The target is a leucine-rich repeat protein from Brachyspira.

Target sequence: MKLPNNLETIPDSMLESCGSINTITIPASVKKIENSVFFYCKNFENIRFLNGNLQSMTVGKDIFAGCPLKNVYIPKNSSASDEEWRNTLGIKSTVKIIRE

Starting nanobody, numbered sequentially along the chain: QVQLQESGGGLVQAGGSLRLSCAASGSLPSFNIMGWYRQAPGKQRELVAAISTNGKIKYANSVKGRFTISRDNAANTVYLQMNSLKPEDTAVYYCNVLMDSPDSDDIEYWGQGTQVTVSS

Predicted starting complex, target first:
Amino acid sequence: MKLPNNLETIPDSMLESCGSINTITIPASVKKIENSVFFYCKNFENIRFLNGNLQSMTVGKDIFAGCPLKNVYIPKNSSASDEEWRNTLGIKSTVKIIRE
Amino acid sequence: QVQLQESGGGLVQAGGSLRLSCAASGSLPSFNIMGWYRQAPGKQRELVAAISTNGKIKYANSVKGRFTISRDNAANTVYLQMNSLKPEDTAVYYCNVLMDSPDSDDIEYWGQGTQVTVSS
């Protein structure tokens, strides 16, 4: 699934019908991801962030509740550590962070 | 161990209503997600609705506006109010609970299912 290139906020209602989505790419324009936005997206295994500036984003709580998330892809040049990404996103220790 | 028991299924004419209940026995973590799935003969099991302990809700598109999920956190019980029932809603309805585990994949428990039959 591809989000609009100029999207600034991912609201909690945008992905309510995400039952078949496996992978989402978050455009670099996104500054805010609301609480629980990917709630119970039961096929959602992979997320890719195009913005490597973690501090420029506000990330809500429990955004992956009920998701079988496996991989988080972040830009290779992100200055934030893998631990900072993991803590900000609230992801389990089993989720891989991949710099690409 | 968690055990789930569904109730409230049955036979109803098209346009009618049913209310399903599912009580969880055993110890649940403070955050969990309870839900309803259904499976018609020859089809894959599909999500109907889910609700977290924090009140976040998700519906399948096919039931939006007709079905309402709710829960009683103190009783660890989830409900499904099914209105405007159609023959295509005929299925075995399963309750489930998904429990978050920080160091492993989430753990799911399933009920035995309750039959809902909608006659035309």

Every structure and outcome here was predicted by computer, and none was measured in an assay.

## Candidate 1: CDR1 and CDR2

Ile33→Met/Ala50→Leu was checked in silico and looked like a large downgrade. In the starting design, Ile33 had packed against target Phe39, Tyr40 and Ala65, and Ala50 against Tyr40. The variant had no reliable pose. Longer side chains may have crowded the aromatic pair, but no contacts were available to show it.

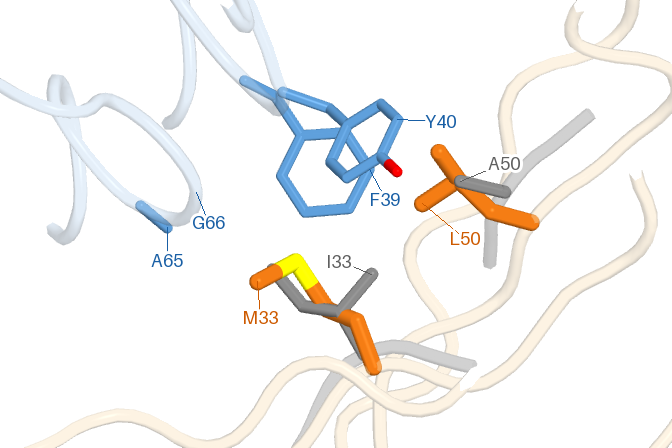
Ile33→Met/Ala50→Leu near target Phe39, Tyr40 and Ala65, with old side chains gray, new ones orange and target residues blue. Each close-up shows one of several predicted models, with close polar atoms joined by dashes; the text follows the consensus of the predictions, so the two can differ.

## Candidate 2: CDR1 and CDR3

For Ile33→Phe/Leu98→Met, the computed verdict was strongly detrimental. Leu98 had rested on target Gly66, and again the complex could not be placed confidently. A rigid ring at position 33 might fit poorly against target Phe39 and Tyr40, though the two edits could not be separated.

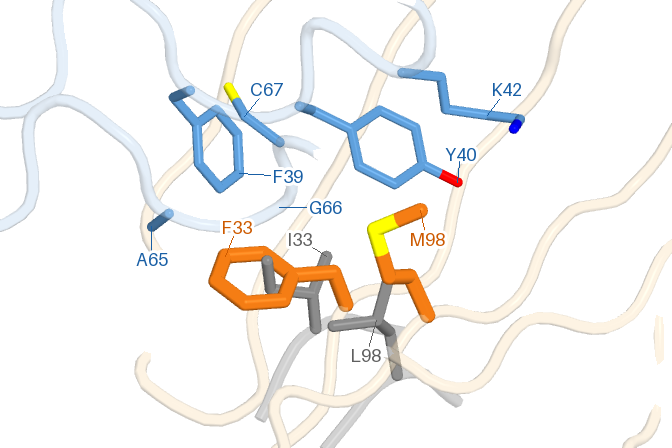
Ile33→Phe/Leu98→Met with target Phe39, Tyr40, Ala65 and Gly66.

## Candidate 3: two CDR3 acids

With Asp100→Glu/Glu108→Asp introduced, predicted affinity held steady. Position 100 traded its salt bridge with target Lys92 for a hydrogen bond to the backbone of target Gly66. The shorter Asp108 only grazed target Lys42, its former salt-bridge partner. Neither bridge appeared essential, and the starting design remained the incumbent.

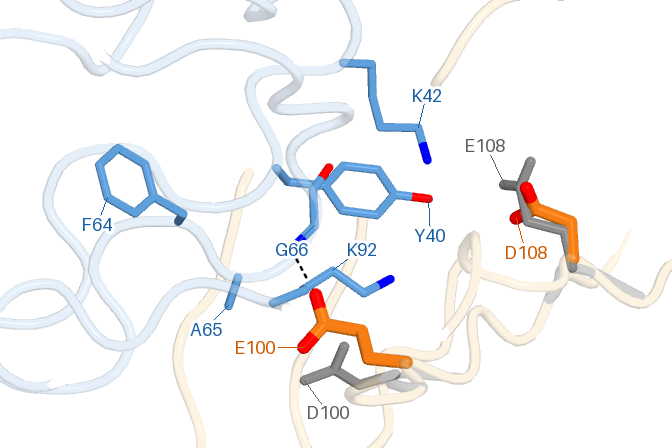
Asp100→Glu/Glu108→Asp with target Lys42, Gly66 and Lys92.

## Candidate 4: CDR2 and CDR3

In silico, Ile57→Leu/Asp100→Gly/Ser104→Gly/Asp106→Ser looked like a major step down, with no dependable pose. Ile57 and Ser104 had made only marginal contacts, whereas both aspartates had formed salt bridges with target Lys92. Removing both charges could have released CDR3, and two glycines could have made the loop more flexible.

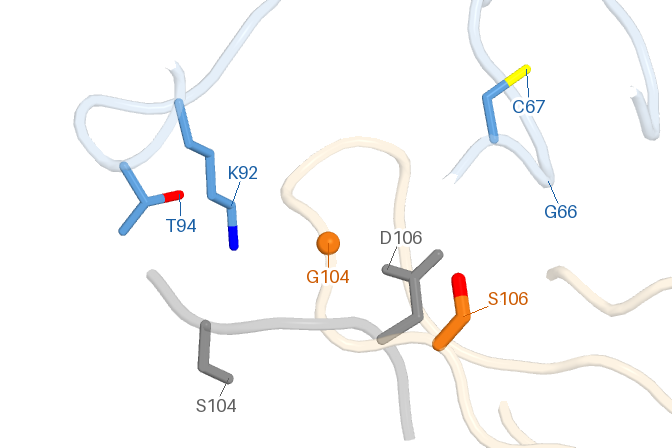
Asp106→Ser and Ser104→Gly with target Gly66, Cys67, Lys92 and Thr94.

## Candidate 5: position 59

The predicted verdict on Tyr59→Phe was inconsequential. Neither ring made steady contact with the target, so the lost hydroxyl apparently had no role at the interface. The edit was not kept.

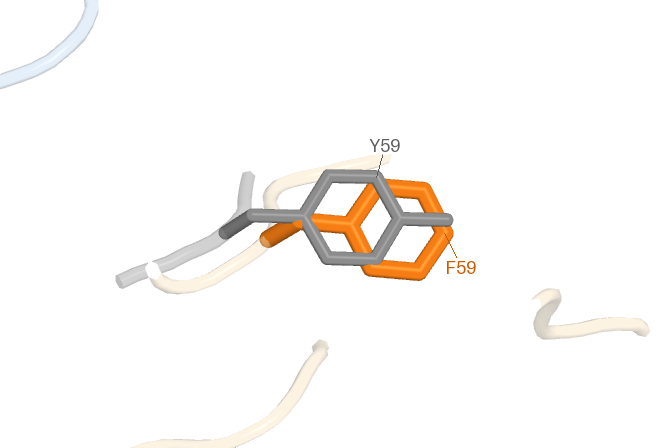
Tyr59→Phe, with no target residue close enough to be drawn.

## Candidate 6: position 108

With Glu108→Asp alone, modelled affinity stayed about level. Shortening the side chain by one carbon again reduced the salt bridge with target Lys42 to a glancing contact, suggesting that this pair contributed little. Glu108 stayed.

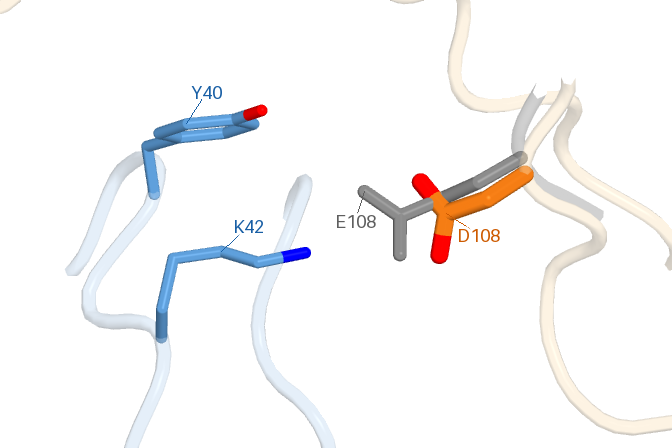
Glu108→Asp with target Tyr40 and Lys42.

## Candidate 7: two CDR2 positions

Ser52→Thr/Ile57→Leu looked like a downgrade in silico. Position 52 still packed against target Phe39, and position 57 still only brushed it. Elsewhere, binder Tyr37 lost its hydrogen bond to target Tyr40, and binder Lys58 switched its hydrogen bond from the backbone of target Glu16 to that of Phe39. The changed branching may have nudged the binder, though the local contacts did not explain the loss.

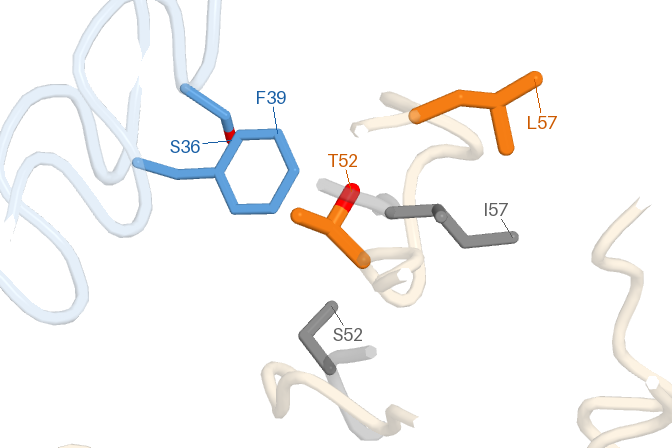
Ser52→Thr/Ile57→Leu with target Ser36 and Phe39.

## Candidate 8: position 58

The computed verdict on Lys58→His was detrimental. Histidine kept the packing against target Phe39 and Tyr40 but lost the hydrogen bond to the backbone of target Glu16. Binder Tyr37 and Leu98 also lost packing. Lysine probably suited this spot because its long chain could lie along the rings while its amine reached a backbone oxygen.

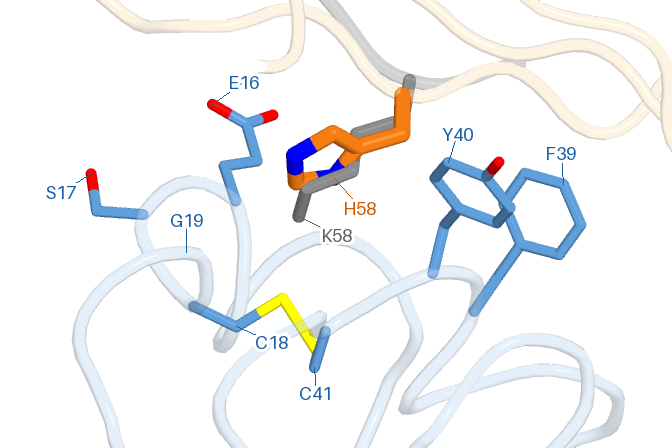
Lys58→His with target Glu16, Phe39 and Tyr40.

## Candidate 9: position 50

With Ala50→Leu alone, predicted affinity fell. Leucine still touched target Tyr40, but binder Ile33, Tyr37 and Leu47 all stopped packing against that ring, as if the longer side chain had wedged them away. The drop was smaller than in candidate 1, which suggested that Ile33→Met had added to the damage there.

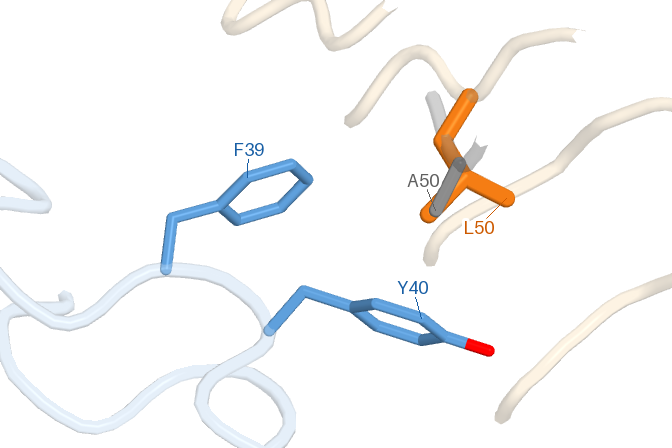
Ala50→Leu with target Phe39 and Tyr40.

## Candidate 10: CDR2 and CDR3

Checked in silico, Ala50→Val/Asp100→Leu looked like an upgrade and became the incumbent. Valine reached target Phe39 as well as Tyr40, plausibly filling space without leucine's crowding. Leu100 gave up the salt bridge with target Lys92 and packed on Ala65. Binder Lys58 moved its hydrogen bond to the backbone of target Tyr40, while Ile33 and Leu98 lost contact with target Ala65 and Gly66, respectively. Neither edit could be credited alone.

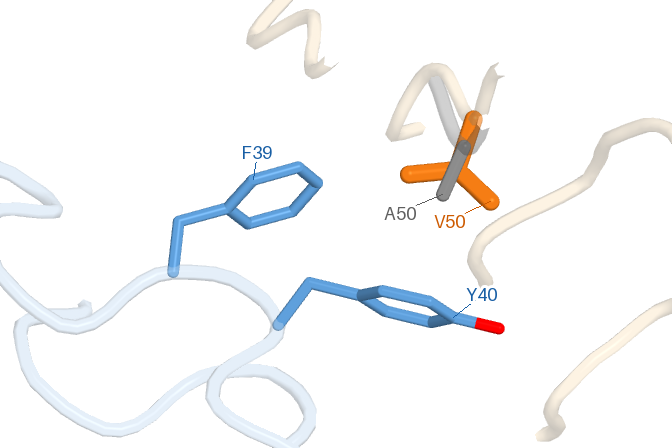
Ala50→Val with target Phe39 and Tyr40.

## Candidate 11: two edits in each of two loops

For Ser52→Trp/Asn54→Ser/Leu100→Met/Ser104→Glu, the predicted verdict was detrimental. Tryptophan kept the contact with target Phe39 and added Ser36 and a hydrogen bond to Asp62. Ser54 made no steady contact, and positions 100 and 104 kept their partners. However, the pose shifted, and binder Ile33, Tyr37 and Leu47 lost interactions with target Tyr40. The bulky indole may have gained its contacts at that cluster's expense.

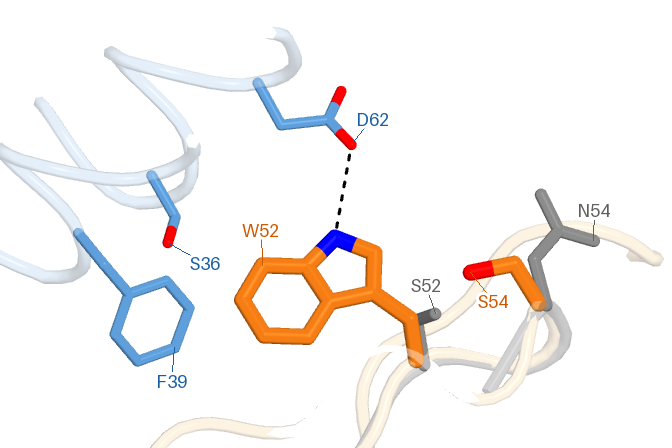
Ser52→Trp and Asn54→Ser with target Ser36, Phe39 and Asp62, the old binder laid onto the new pose.

## Candidate 12: positions 58 and 98

With Lys58→Val/Leu98→Tyr introduced, computed affinity dropped. Valine touched only target Phe39, losing both the packing and the backbone hydrogen bond with Tyr40. Tyr98 kept leucine's contact with that ring and added target Gly66, but binder Lys56 and Lys64 lost their salt bridges with target Asp12 and Glu16. The result was consistent with position 58 needing lysine's reach, although that edit was not isolated.

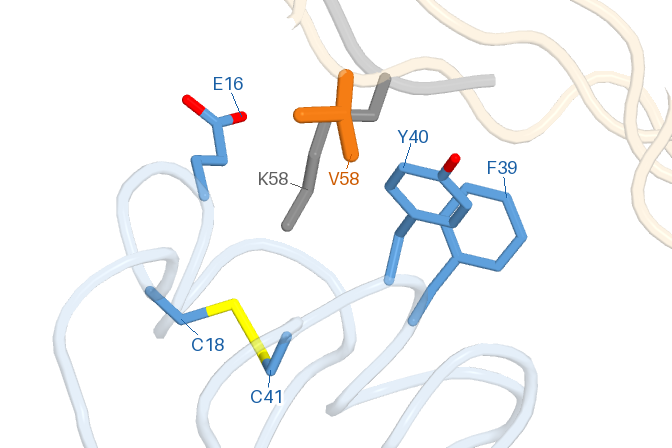
Lys58→Val with target Glu16, Phe39 and Tyr40.

## Candidate 13: position 31

Phe31→Lys looked like an upgrade in silico and was carried forward. In the incumbent, the phenylalanine had made no steady target contact. Lysine formed a salt bridge with target Asp62, and binder Leu98 regained its packing on target Gly66. This single edit suggested that positive charge near Asp62 was more useful than an idle hydrophobic ring.

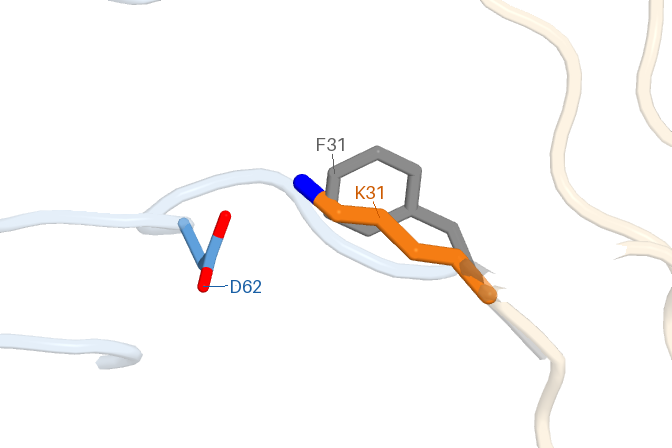
Phe31→Lys with target Asp62.

## Candidate 14: aromatic edits in CDR2

The modelled verdict on Val50→Phe/Ile57→Phe was detrimental. Phe50 still packed on target Phe39 and Tyr40, while Phe57 made no steady contact. Binder Lys31 and Asn54 lost their links to target Asp62, and Lys58 came off target Phe39. New contacts from binder Tyr37 and Leu98 did not compensate. As with leucine, too much bulk at position 50 was a plausible cause.

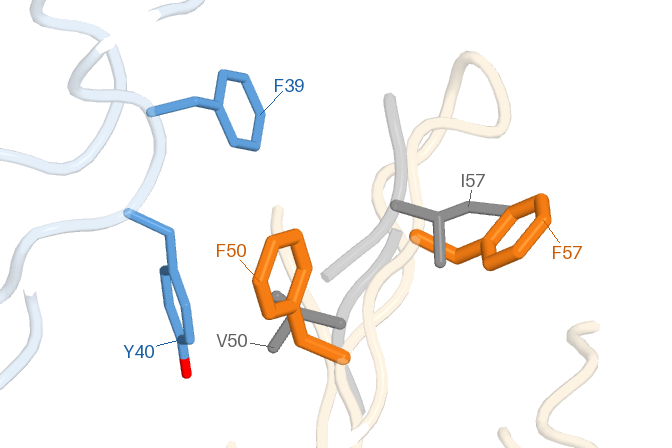
Val50→Phe/Ile57→Phe with target Phe39 and Tyr40.

## Candidate 15: positions 33 and 100

With Ile33→Glu/Leu100→Tyr introduced, predicted affinity fell sharply, and no trustworthy pose emerged. Ile33 had packed on target Phe39 and Tyr40, while Leu100 by now only skimmed target Ala65 and Gly66. Placing a carboxylate against the aromatic patch seemed the likelier problem, though the tyrosine could not be cleared.

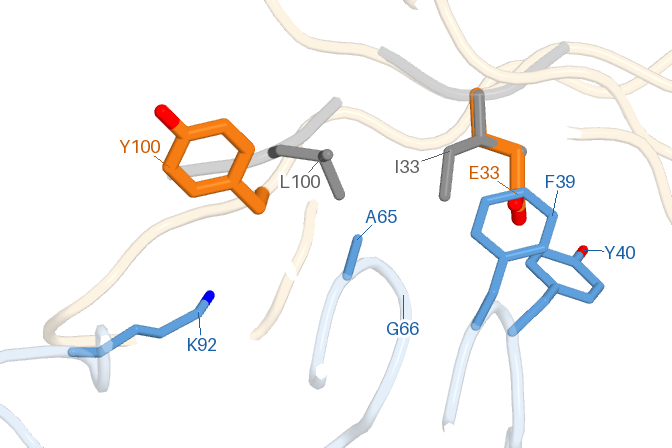
Ile33→Glu/Leu100→Tyr with target Phe39, Tyr40, Ala65 and Gly66, the variant laid onto the earlier design's pose.

## Candidate 16: position 54 and CDR3

In silico, Asn54→Lys/Ser101→Gln/Pro102→Glu/Ser104→Arg looked like an upgrade, and all four edits entered the incumbent. Lys54 turned a hydrogen bond with target Asp62 into a salt bridge. Positions 101 and 104 kept their backbone hydrogen bonds to target Lys92, and position 102 kept its backbone pairing with target Ser93. The new charge pair was the most visible explanation, but the CDR3 edits might also have helped.

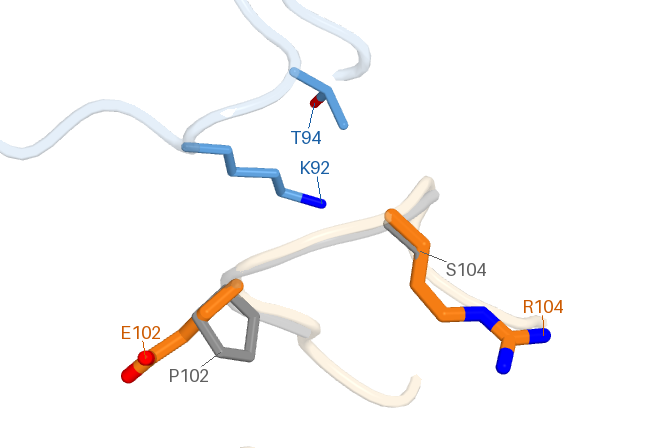
Ser104→Arg and Pro102→Glu with target Lys92 and Thr94.

## Candidate 17: basic side chains

For Ile33→Lys/Lys54→Arg, the computed verdict was strongly detrimental. Lys33 kept target Phe39 but left Tyr40, reaching Ala65 and forming a salt bridge with Asp62. Arg54 lost its own bridge to Asp62 and only grazed target Lys61. The pose shifted, and binder Tyr37, Leu47 and Val50 lost interactions with target Tyr40. Reaching the aspartate from position 33 seemed to pull apart the aromatic cluster.

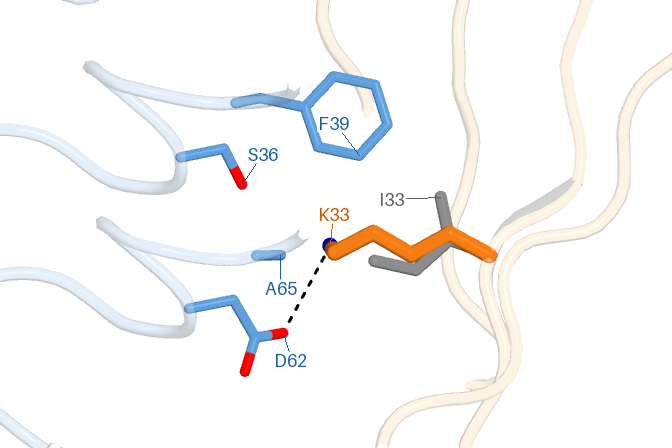
Ile33→Lys with target Phe39, Asp62 and Ala65, the old binder laid onto the new pose.

## Candidate 18: positions 100 and 106

With Leu100→Met/Asp106→Asn introduced, predicted affinity was little changed, and the incumbent stayed. Methionine packed on target Ala65, which leucine had only skimmed. Asn106 replaced the salt bridge to target Lys92 with hydrogen bonds to that residue and the backbone of target Cys67. A neutral polar group apparently could stand in for the charge, at least alongside Met100.

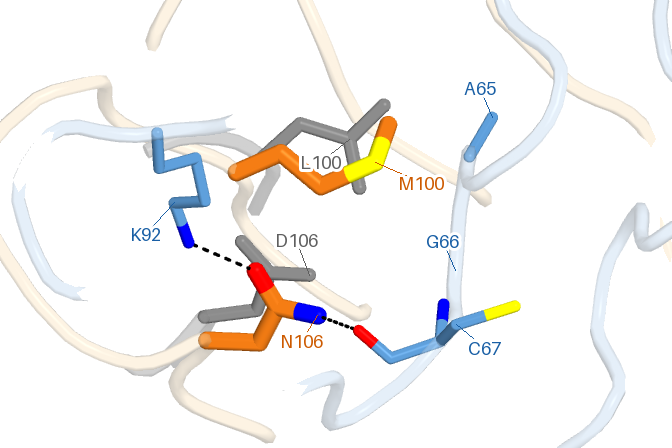
Leu100→Met/Asp106→Asn with target Ala65, Cys67 and Lys92.

## Candidate 19: positions 96 and 106

Checked in silico, Asn96→Leu/Asp106→Leu looked like a large downgrade, with no convincing pose. In the incumbent, Asn96 had lightly touched target Tyr40, and Asp106 had paired with target Lys92. Leucine can offer that lysine neither a charge nor a side-chain hydrogen bond, though added bulk at position 96 could also have been responsible.

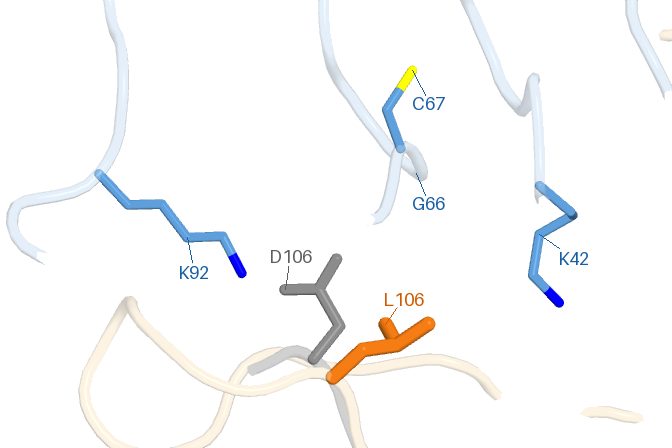
Asp106→Leu with target Lys42, Cys67 and Lys92, the variant laid onto the earlier design's pose.

## What the predictions favored

Candidate 16 was the best design, with a confident modelled interface and a large predicted gain over the start. It carried Phe31→Lys/Ala50→Val/Asn54→Lys/Asp100→Leu/Ser101→Gln/Pro102→Glu/Ser104→Arg.

Final sequence: QVQLQESGGGLVQAGGSLRLSCAASGSLPSKNIMGWYRQAPGKQRELVAVISTKGKIKYANSVKGRFTISRDNAANTVYLQMNSLKPEDTAVYYCNVLMLQEDRDDIEYWGQGTQVTVSS

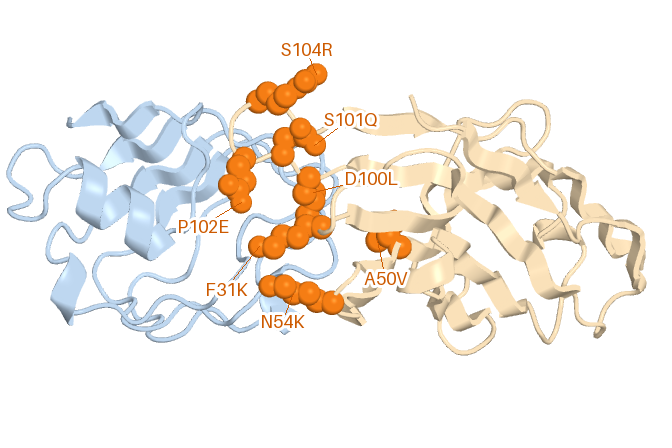
The final complex, with the target pale blue, the binder pale orange and side chains that differ from the start as orange spheres.

The predictions favored a close fit around target Phe39 and Tyr40, made by binder Ile33, Tyr37, Leu47, Val50, Ser52 and Lys58. Position 50 did best with compact valine, position 52 with small serine, and position 58 with lysine, which both packed and hydrogen-bonded. Every candidate that replaced Ile33 fared far worse, although each carried a second edit.

Around that core, the predictions favored lysines facing the target's acids: binder Lys54 at Asp62, Lys56 at Asp12 and Lys64 at Glu16. Lys31 helped when introduced, though its salt bridge was not among the final contacts. CDR3 held target Lys92 and Ser93 through backbone hydrogen bonds and appeared to need a hydrogen-bonding side chain at 106, with aspartate or asparagine serving and serine appearing only in a much poorer candidate. Positions 59 and 108 tolerated conservative edits.

The changes to avoid were charge or bulk at binder position 33, large side chains at 50 or 52, shortening Lys58, and removing the polar partners of target Lys92. Above all, the predictions disfavored new contacts gained by loosening the hold on target Tyr40.